Substitutions in an antibody Fv designed against a FeoA-like protein

The target is a bacterial ferrous iron transporter FeoA-like domain-containing protein: MMRSIPLAMAEVGEKISIQFVAGGRGLQQRLVSMGLNVGSEIEVIGKGAFGPVLITTGDTRLAIGAGMAEKIMVSPLNP

The starting binder is an antibody Fv, with chains VH and VL: VH: EVTLKESGPALVKPTQTLTLTCTFSGFSLSASGVGVGWIRQPPGKALEWLANIWGIDIKVYNPSLKNRLTISKDTSKNQVVLTMTNMDPVDTATYYCARLDDFSYAVWGQGTMVTVSS VL: DIQMTQSPSSLSASVGDRVTITCLASEDISKYLAWYQQKPGKAPKLLIYAASSLQSGVPSRFSGSGSGTDYTLTISSLQPEDFATYYCQQQFDAAYTFGGGTKVEIK

Backbone model:
């Protein structure tokens, strides 16, 4: 049973997919401009307790701000 | 006691590369959630954020300057280094380094003035 | 980029006055905001973090409030040592932005 959590709560090493954005249209558009969409498969490769979340899409590394990471809802990838 | 101090040249010619070193004591960048940032302030003008680095090697740059900025750390020396290429007279400013706690700059260095002129 | 607009750009007030400075974000920053005080010739000093939390050692006459896009720094009873420029700064995005500053002059 998969449930979505904020990206901010995902653990380092966790492979996840973006389920939805819990923000307005502006935040959704900013996510797209960063090359991220609903369904994007990402991995958390770094985070601090009070810093940005560092993610990878394979070839690209992105730093997601703490406030933004609270609005991006993700779920584990099922094998 | 947490302290930070900026060092580097006071005078740089246009087109040269500026290298600034932030030397700090009383904390380690290996601690979770701790970071160091660089902020500048032209004389009489507002603060402008440049870059942040965290101990887990997350680096973030001001998007308008990212092609000119490089931030790195040497954890064994308690140093963070900022490099800014292609300096121009408009880059004349006081440059600060500061420690990040809970997203905010809780402790600041005294700043170092960098003048860019021919 | 999240733009931060401070108002007013400057103000003059008397000792004892209640002073209010506003900061408007171009998008919802969910209280990821700090306030700094900077006196002439000195580095900035953190006053308020998380929109409303008072930094250790900061006098209780300083307070922060707001949510969404609208944020306020209040000095309940202005003191002579409060002559300074005040900056807001958003921390919602990985790329930080400062406001343009508000210079407070004491009459």
């Amino acid at each position: 049973m998969m449930r979505s959590i904020p990206l901010a709560m995902a653990e380092v090493g966790e492979k996840i997919s973006i389920q939805f954005v819990a923000g307005g249209r502006g935040l959704q558009q900013r996510l797209v401009s960063m090359g991220l969409n609903v369904g994007s498969e990402i991995e958390v490769i770094g985070k601090g307790a009070f810093g940005p979340v560092l993610i990878t899409t394979g070839d690209t590394r992105l730093a997601i701000g703490a406030g933004m990471a609270e609005k991006i809802m993700v779920s584990p990838l099922n094998p | 006691e947490v302290t930070l101090k900026e060092s580097g040249p006071a005078l740089v010619k246009p087109t040269q590369t500026l290298t600034l070193t932030c030397t700090f004591s009383g904390f380690s960048l290996s601690a979770s959630g701790v970071g160091v940032g660089w902020i500048r302030q032209p004389p009489g003008k507002a603060l402008e954020w440049l870059a942040n680095i965290w101990g887990i090697d997350i680096k973030v740059y001001n998007p308008s300057l990212k092609n000119r900025l490089t931030i790195s750390k040497d954890t064994s020396k308690n140093q963070v280094v900022l490099t800014m290429t292609n300096m121009d007279p408009v880059d004349t400013a006081t440059y600060y380094c500061a420690r990040l706690d809970d997203f905010s700059y809780a402790v600041w260095g005294q700043g170092t003035m960098v003048t860019v002129s021919s | 980029d999240i733009q931060m607009t401070q108002s007013p750009s400057s103000l003059s007030a008397s000792v004892g006055d209640r002073v209010t400075i506003t900061c408007l974000a171009s998008e919802d920053i969910s209280k990821y905001l700090a306030w700094y005080q900077q006196k002439p010739g000195k580095a900035p000093k953190l006053l308020i973090y998380a929109a409303s939390s008072l930094q250790s050692g900061v006098p209780s006459r300083f307070s922060g409030s707001g949510s969404g896009t609208d944020y306020t720094l209040t000095i309940s009873s202005l003191q002579p040592e409060d002559f300074a420029t005040y900056y807001c700064q958003q921390q919602f995005d990985a790329a930080y932005t400062f406001g343009g500053g508000t210079k407070v002059e004491i009459k």

Numbering is sequential along each chain. Binder residues are marked VH or VL, and unmarked residues belong to the target.

In the starting model, VH meets the target loop from Lys47 to Pro52 and the neighboring strand residues Gly46 and Leu54. VL covers Ala63 and the helix beginning at Ala66, and forms salt bridges with Arg30. All structures and outcomes here come from computation, and no affinity is measured.

The first step is VL Y32Q, in CDR-L1. The tyrosine lies against Ala66, Gly67 and Glu70 and hydrogen-bonds to Glu70. The predicted change in binding is a large decrease, so the start remains the current lead. The variant cannot be placed reliably on the target. Glutamine can form hydrogen bonds, but probably cannot cover the helix as a flat ring does.

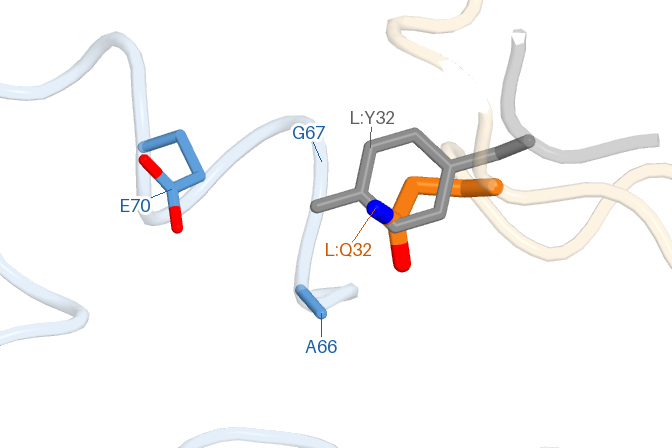
VL Y32Q beside Ala66, Gly67 and Glu70, with the old side chain gray, the new one orange and target residues blue. Dashes in these pictures mark polar contacts in a single prediction; the text counts only contacts that most of the models share.

Next comes VL F92Y, in CDR-L3, where phenylalanine contacts Gly67 and Met68 and shares a backbone hydrogen bond with Gly67. The mutant is expected to bind far less avidly than the current lead and is dropped. Its pose is uncertain, but the added hydroxyl may be buried without a partner.

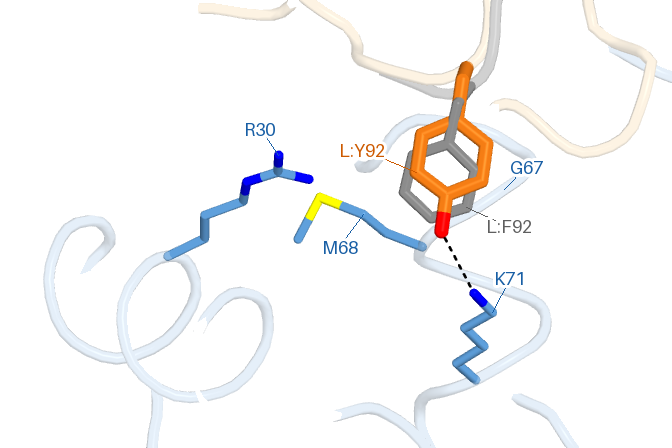
VL F92Y with Arg30, Gly67, Met68 and Lys71.

VL A94T alters a CDR-L3 alanine resting on Ala63. The predicted consequence is roughly preserved binding, and alanine stays. Threonine keeps the contact and hydrogen-bonds to the backbone of Ala63 and Gly65, while VL Asp93 gains packing against Arg30. The new bonds may only repay the cost of taking polar groups out of water.

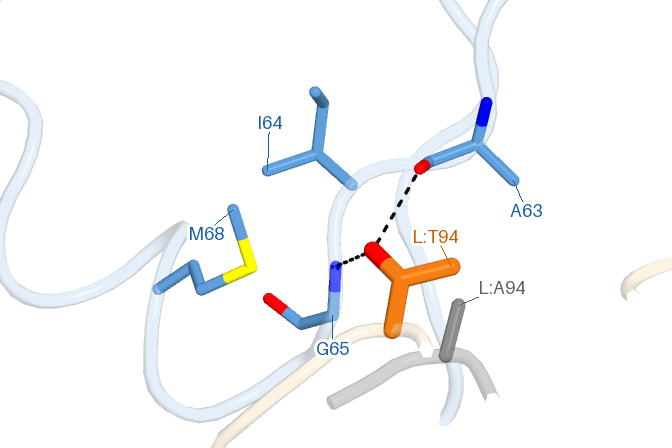
VL A94T with Ala63, Ile64, Gly65 and Met68.

The next step pairs VH S32H with VH I58L. The CDR-H1 serine grazes Gly48 and Ala49, and the CDR-H2 isoleucine sits against Pro52 and Leu54. The variant's computed affinity decreases, and neither substitution is kept. With simultaneous changes and no dependable pose, the loss cannot be assigned to either.

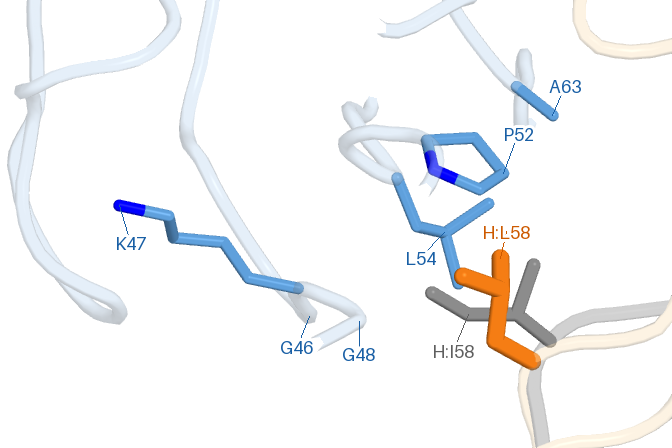
VH I58L with target residues including Pro52, Leu54 and Ala63.

VH G33Y replaces a CDR-H1 glycine that only brushes Gly48, Ala49 and Phe50. Against the target, this makes for a better predicted binder, which becomes the current lead. Tyrosine lies along Lys47, Gly48, Gly51 and Pro52 and hydrogen-bonds to the backbone of Gly51 and Pro52; VH Trp54 also reaches Ala63. A glycine-rich loop leaves its backbone accessible, which likely suits a flat ring tipped with a hydroxyl.

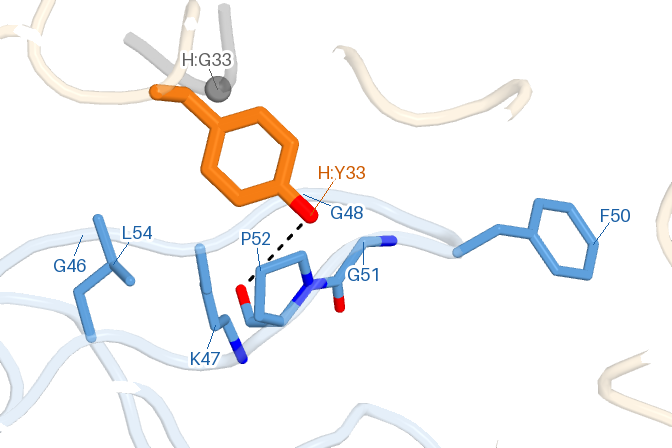
VH G33Y with Lys47, Gly48, Gly51 and Pro52, the old binder laid onto the new pose.

VL F92W changes the phenylalanine that now has both packing and backbone hydrogen bonds with Gly67 and Met68. When it is introduced into the current lead, modelled binding declines, so phenylalanine stays. No trustworthy pose emerges. Since tyrosine also loses here, the space beside the helix may not accommodate a larger side chain.

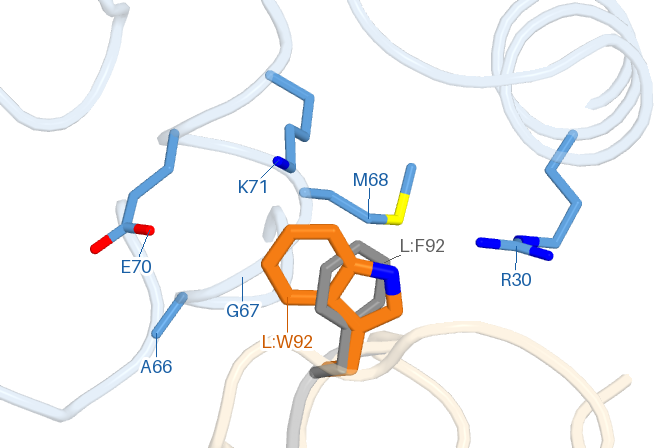
VL F92W laid onto the earlier design's pose, near Gly67, Met68, Glu70 and Lys71.

VH I56A and VH I58V shorten neighboring CDR-H2 side chains together. In the current lead, VH Ile56 touches Ile45 and Leu54 and hydrogen-bonds through its backbone to Arg61, while VH Ile58 touches Leu54, Arg61, Leu62 and Ala63. The predicted change in binding is an increase, and both are carried forward. The contacts persist, except that VH Ala56 no longer reaches Leu54. Less bulk may let the loop settle against the strands, though neither substitution can be credited alone.

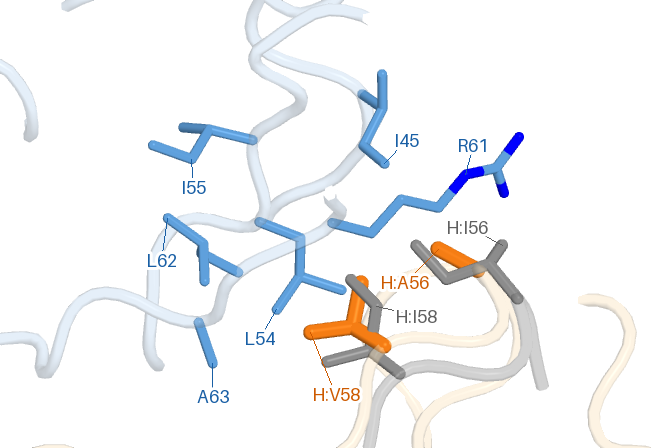
VH I56A and VH I58V with Ile45, Leu54, Arg61, Leu62 and Ala63.

VL D93Q exchanges the CDR-L3 aspartate that forms a salt bridge with Arg30. The mutant is expected to bind far less avidly than the current lead and is set aside. Its contacts cannot be read with confidence, but a likely cause is that neutral glutamine cannot balance the arginine's charge.

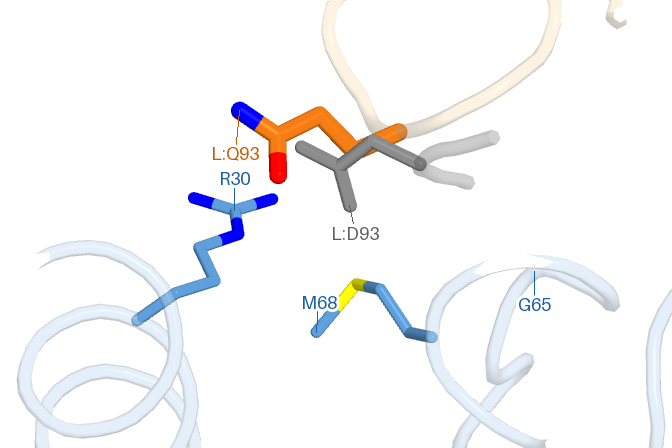
VL D93Q with Arg30, Gly65 and Met68.

In the same loop, VL Q91F replaces a glutamine in marginal contact with Ala66 and Gly67. The predicted consequence is greatly weakened binding, so glutamine stays. There is no reliable pose, and the old contacts do not explain so large a loss. The ring might disturb packing among the antibody's own loops.

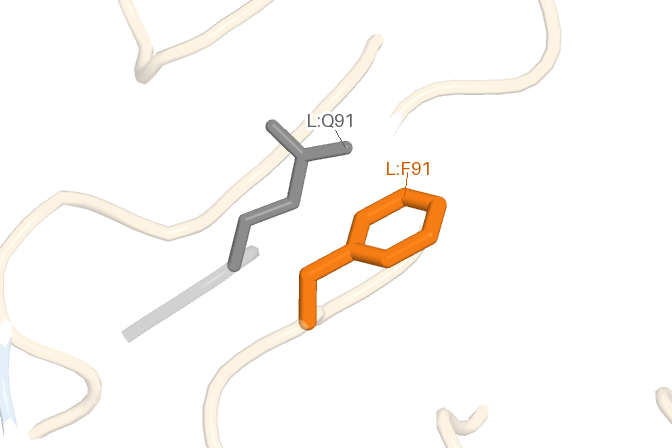
VL Q91F, with no target residue close enough to be drawn.

The next step combines VH V58I with VH D102G. The valine contacts Leu54 and Arg61 through Ala63. The CDR-H3 aspartate lies against Gly48, Ala49 and Phe50, hydrogen-bonding to the backbone of Ala49 and Phe50. The variant's computed affinity decreases sharply, and the pair is discarded. Its placement is uncertain. Losing the aspartate's bonds is a plausible cause, but the restored isoleucine may contribute too.

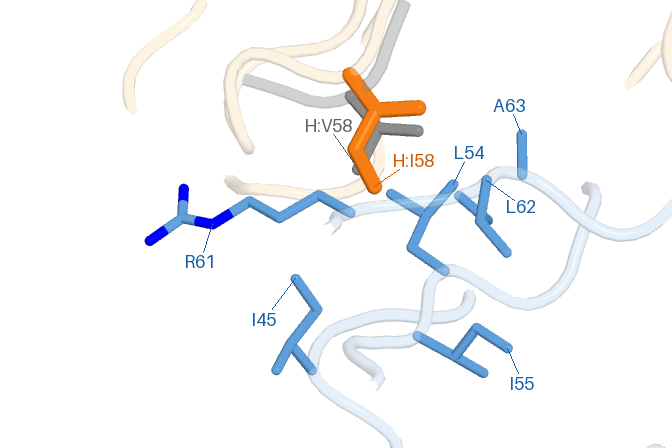
VH V58I with Ile45, Leu54, Arg61, Leu62 and Ala63.

VL A94F returns to the alanine on Ala63. Against the target, it makes for a worse predicted binder and is not kept. Phenylalanine contacts Met34 instead of Ala63, and VL Asp93 picks up Met68. Given that threonine is tolerated, the ring is probably too large for the spot alanine occupies.

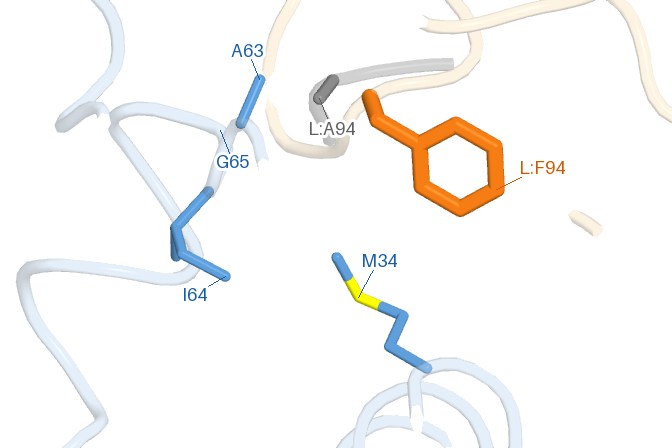
VL A94F with Met34, Ala63, Ile64 and Gly65.

VH A56V enlarges the alanine that touches Ile45 and bonds through its backbone to Arg61. When it is introduced, modelled binding improves, and the variant becomes the current lead. Valine keeps both interactions, and VH Asp102 gains a backbone-to-backbone hydrogen bond with Gly51. The branched side chain may fit the nonpolar surface of Ile45 more fully.

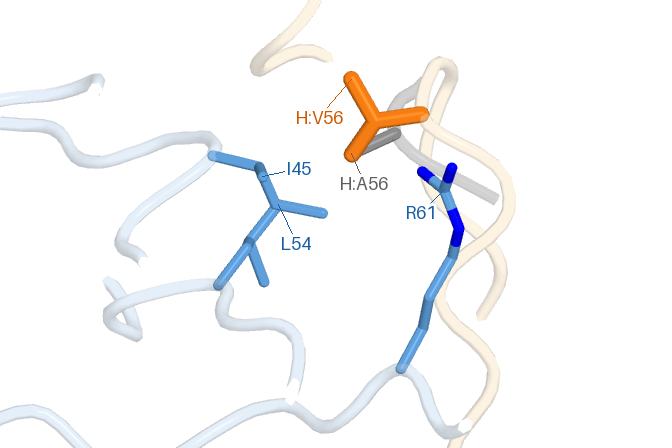
VH A56V with Ile45, Leu54 and Arg61.

VH V56T then swaps a methyl for a hydroxyl on that valine beside Ile45 and Arg61. The predicted change in binding is a decrease, so valine stays. Threonine keeps those contacts and adds Leu54; elsewhere, VL Asp93 gains Met68 and VL Phe92 loses a backbone hydrogen bond with Ala66. Because valine and threonine are similar in shape, polarity in a hydrophobic patch is the likely cost.

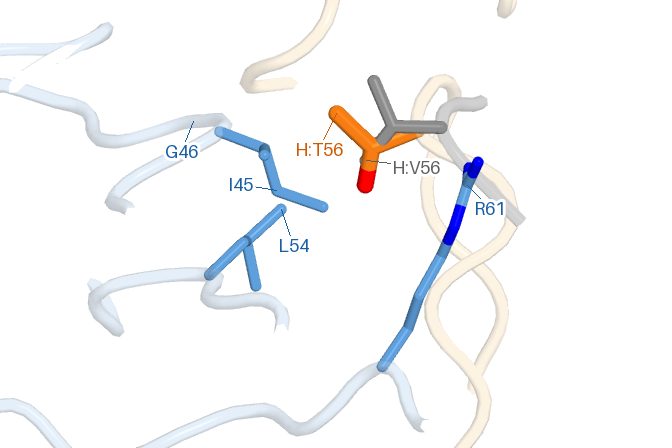
VH V56T with Ile45, Gly46, Leu54 and Arg61.

VH F103Y adds a hydroxyl to the CDR-H3 phenylalanine resting against Phe50. The mutant is expected to bind about as the current lead does and is not adopted. Tyrosine still meets Phe50, VL Phe92 gains contact with Lys71 and a backbone hydrogen bond with Met68, and VL Asp93 touches Met68. These additions apparently bring little net benefit.

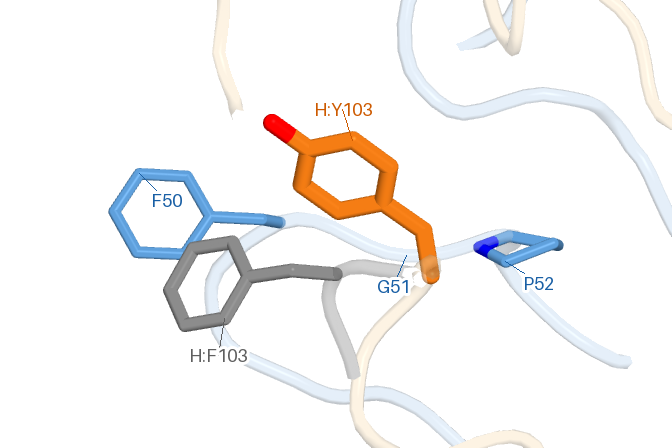
VH F103Y with Phe50, Gly51 and Pro52.

VH F103G removes the same ring from its contact with Phe50. The predicted consequence is strengthened binding, and this variant becomes the current lead. Glycine only skims Gly51 and Pro52, while VL Ala50, in CDR-L2, now meets Phe50. Either aromatic ring may have kept Phe50 from settling against VL.

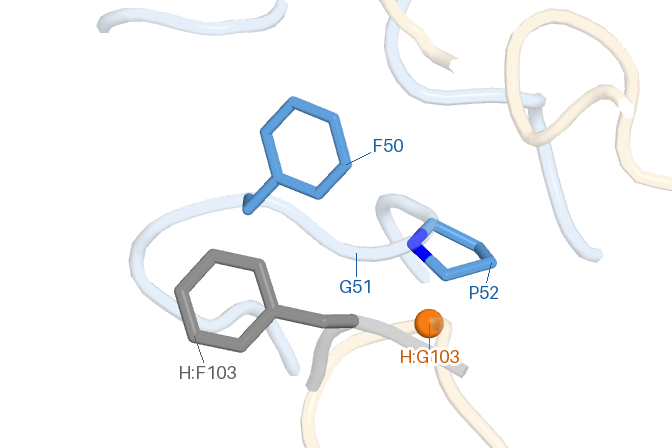
VH F103G with Phe50, Gly51 and Pro52.

The best design overall carries VH G33Y, I56V, I58V and F103G with VL unchanged, and is predicted to bind far better than the start: VH: EVTLKESGPALVKPTQTLTLTCTFSGFSLSASYVGVGWIRQPPGKALEWLANIWGVDVKVYNPSLKNRLTISKDTSKNQVVLTMTNMDPVDTATYYCARLDDGSYAVWGQGTMVTVSS VL: DIQMTQSPSSLSASVGDRVTITCLASEDISKYLAWYQQKPGKAPKLLIYAASSLQSGVPSRFSGSGSGTDYTLTISSLQPEDFATYYCQQQFDAAYTFGGGTKVEIK

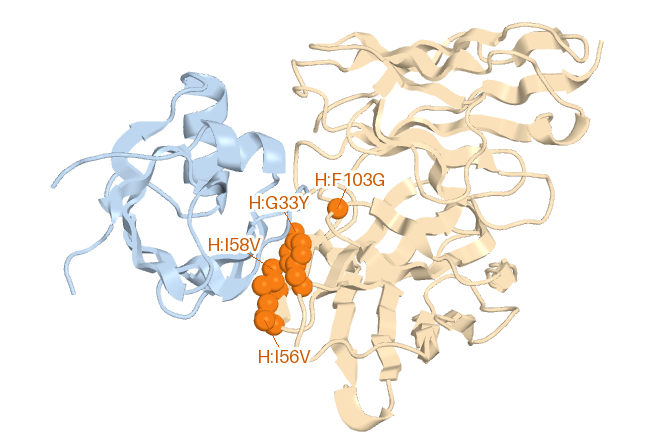
The final complex, with the target pale blue, the binder pale orange and side chains that differ from the start as orange spheres.

At the target's glycine-rich loop, the predictions favor side chains that hydrogen-bond to backbone: VH Tyr33 and, less certainly, VH Asp102. They prefer glycine to an aromatic ring at VH 103, probably to leave room for Phe50. Along the strands, they favor compact hydrophobic residues, VH Val56 and VH Val58, beside VH Trp54. At the helix, they favor VL Tyr32 and VL Phe92, with a small residue at VL 94 over nearby Ala63.

They also favor acidic residues near Arg30: VL Glu27 holds the salt bridge in the final model, and VL Asp93 forms one in earlier leads. The changes they discourage are neutralizing VL Asp93, removing the ring at VL 32, putting a polar side chain at VH 56, and placing bulkier aromatics at VL 91, 92 or 94.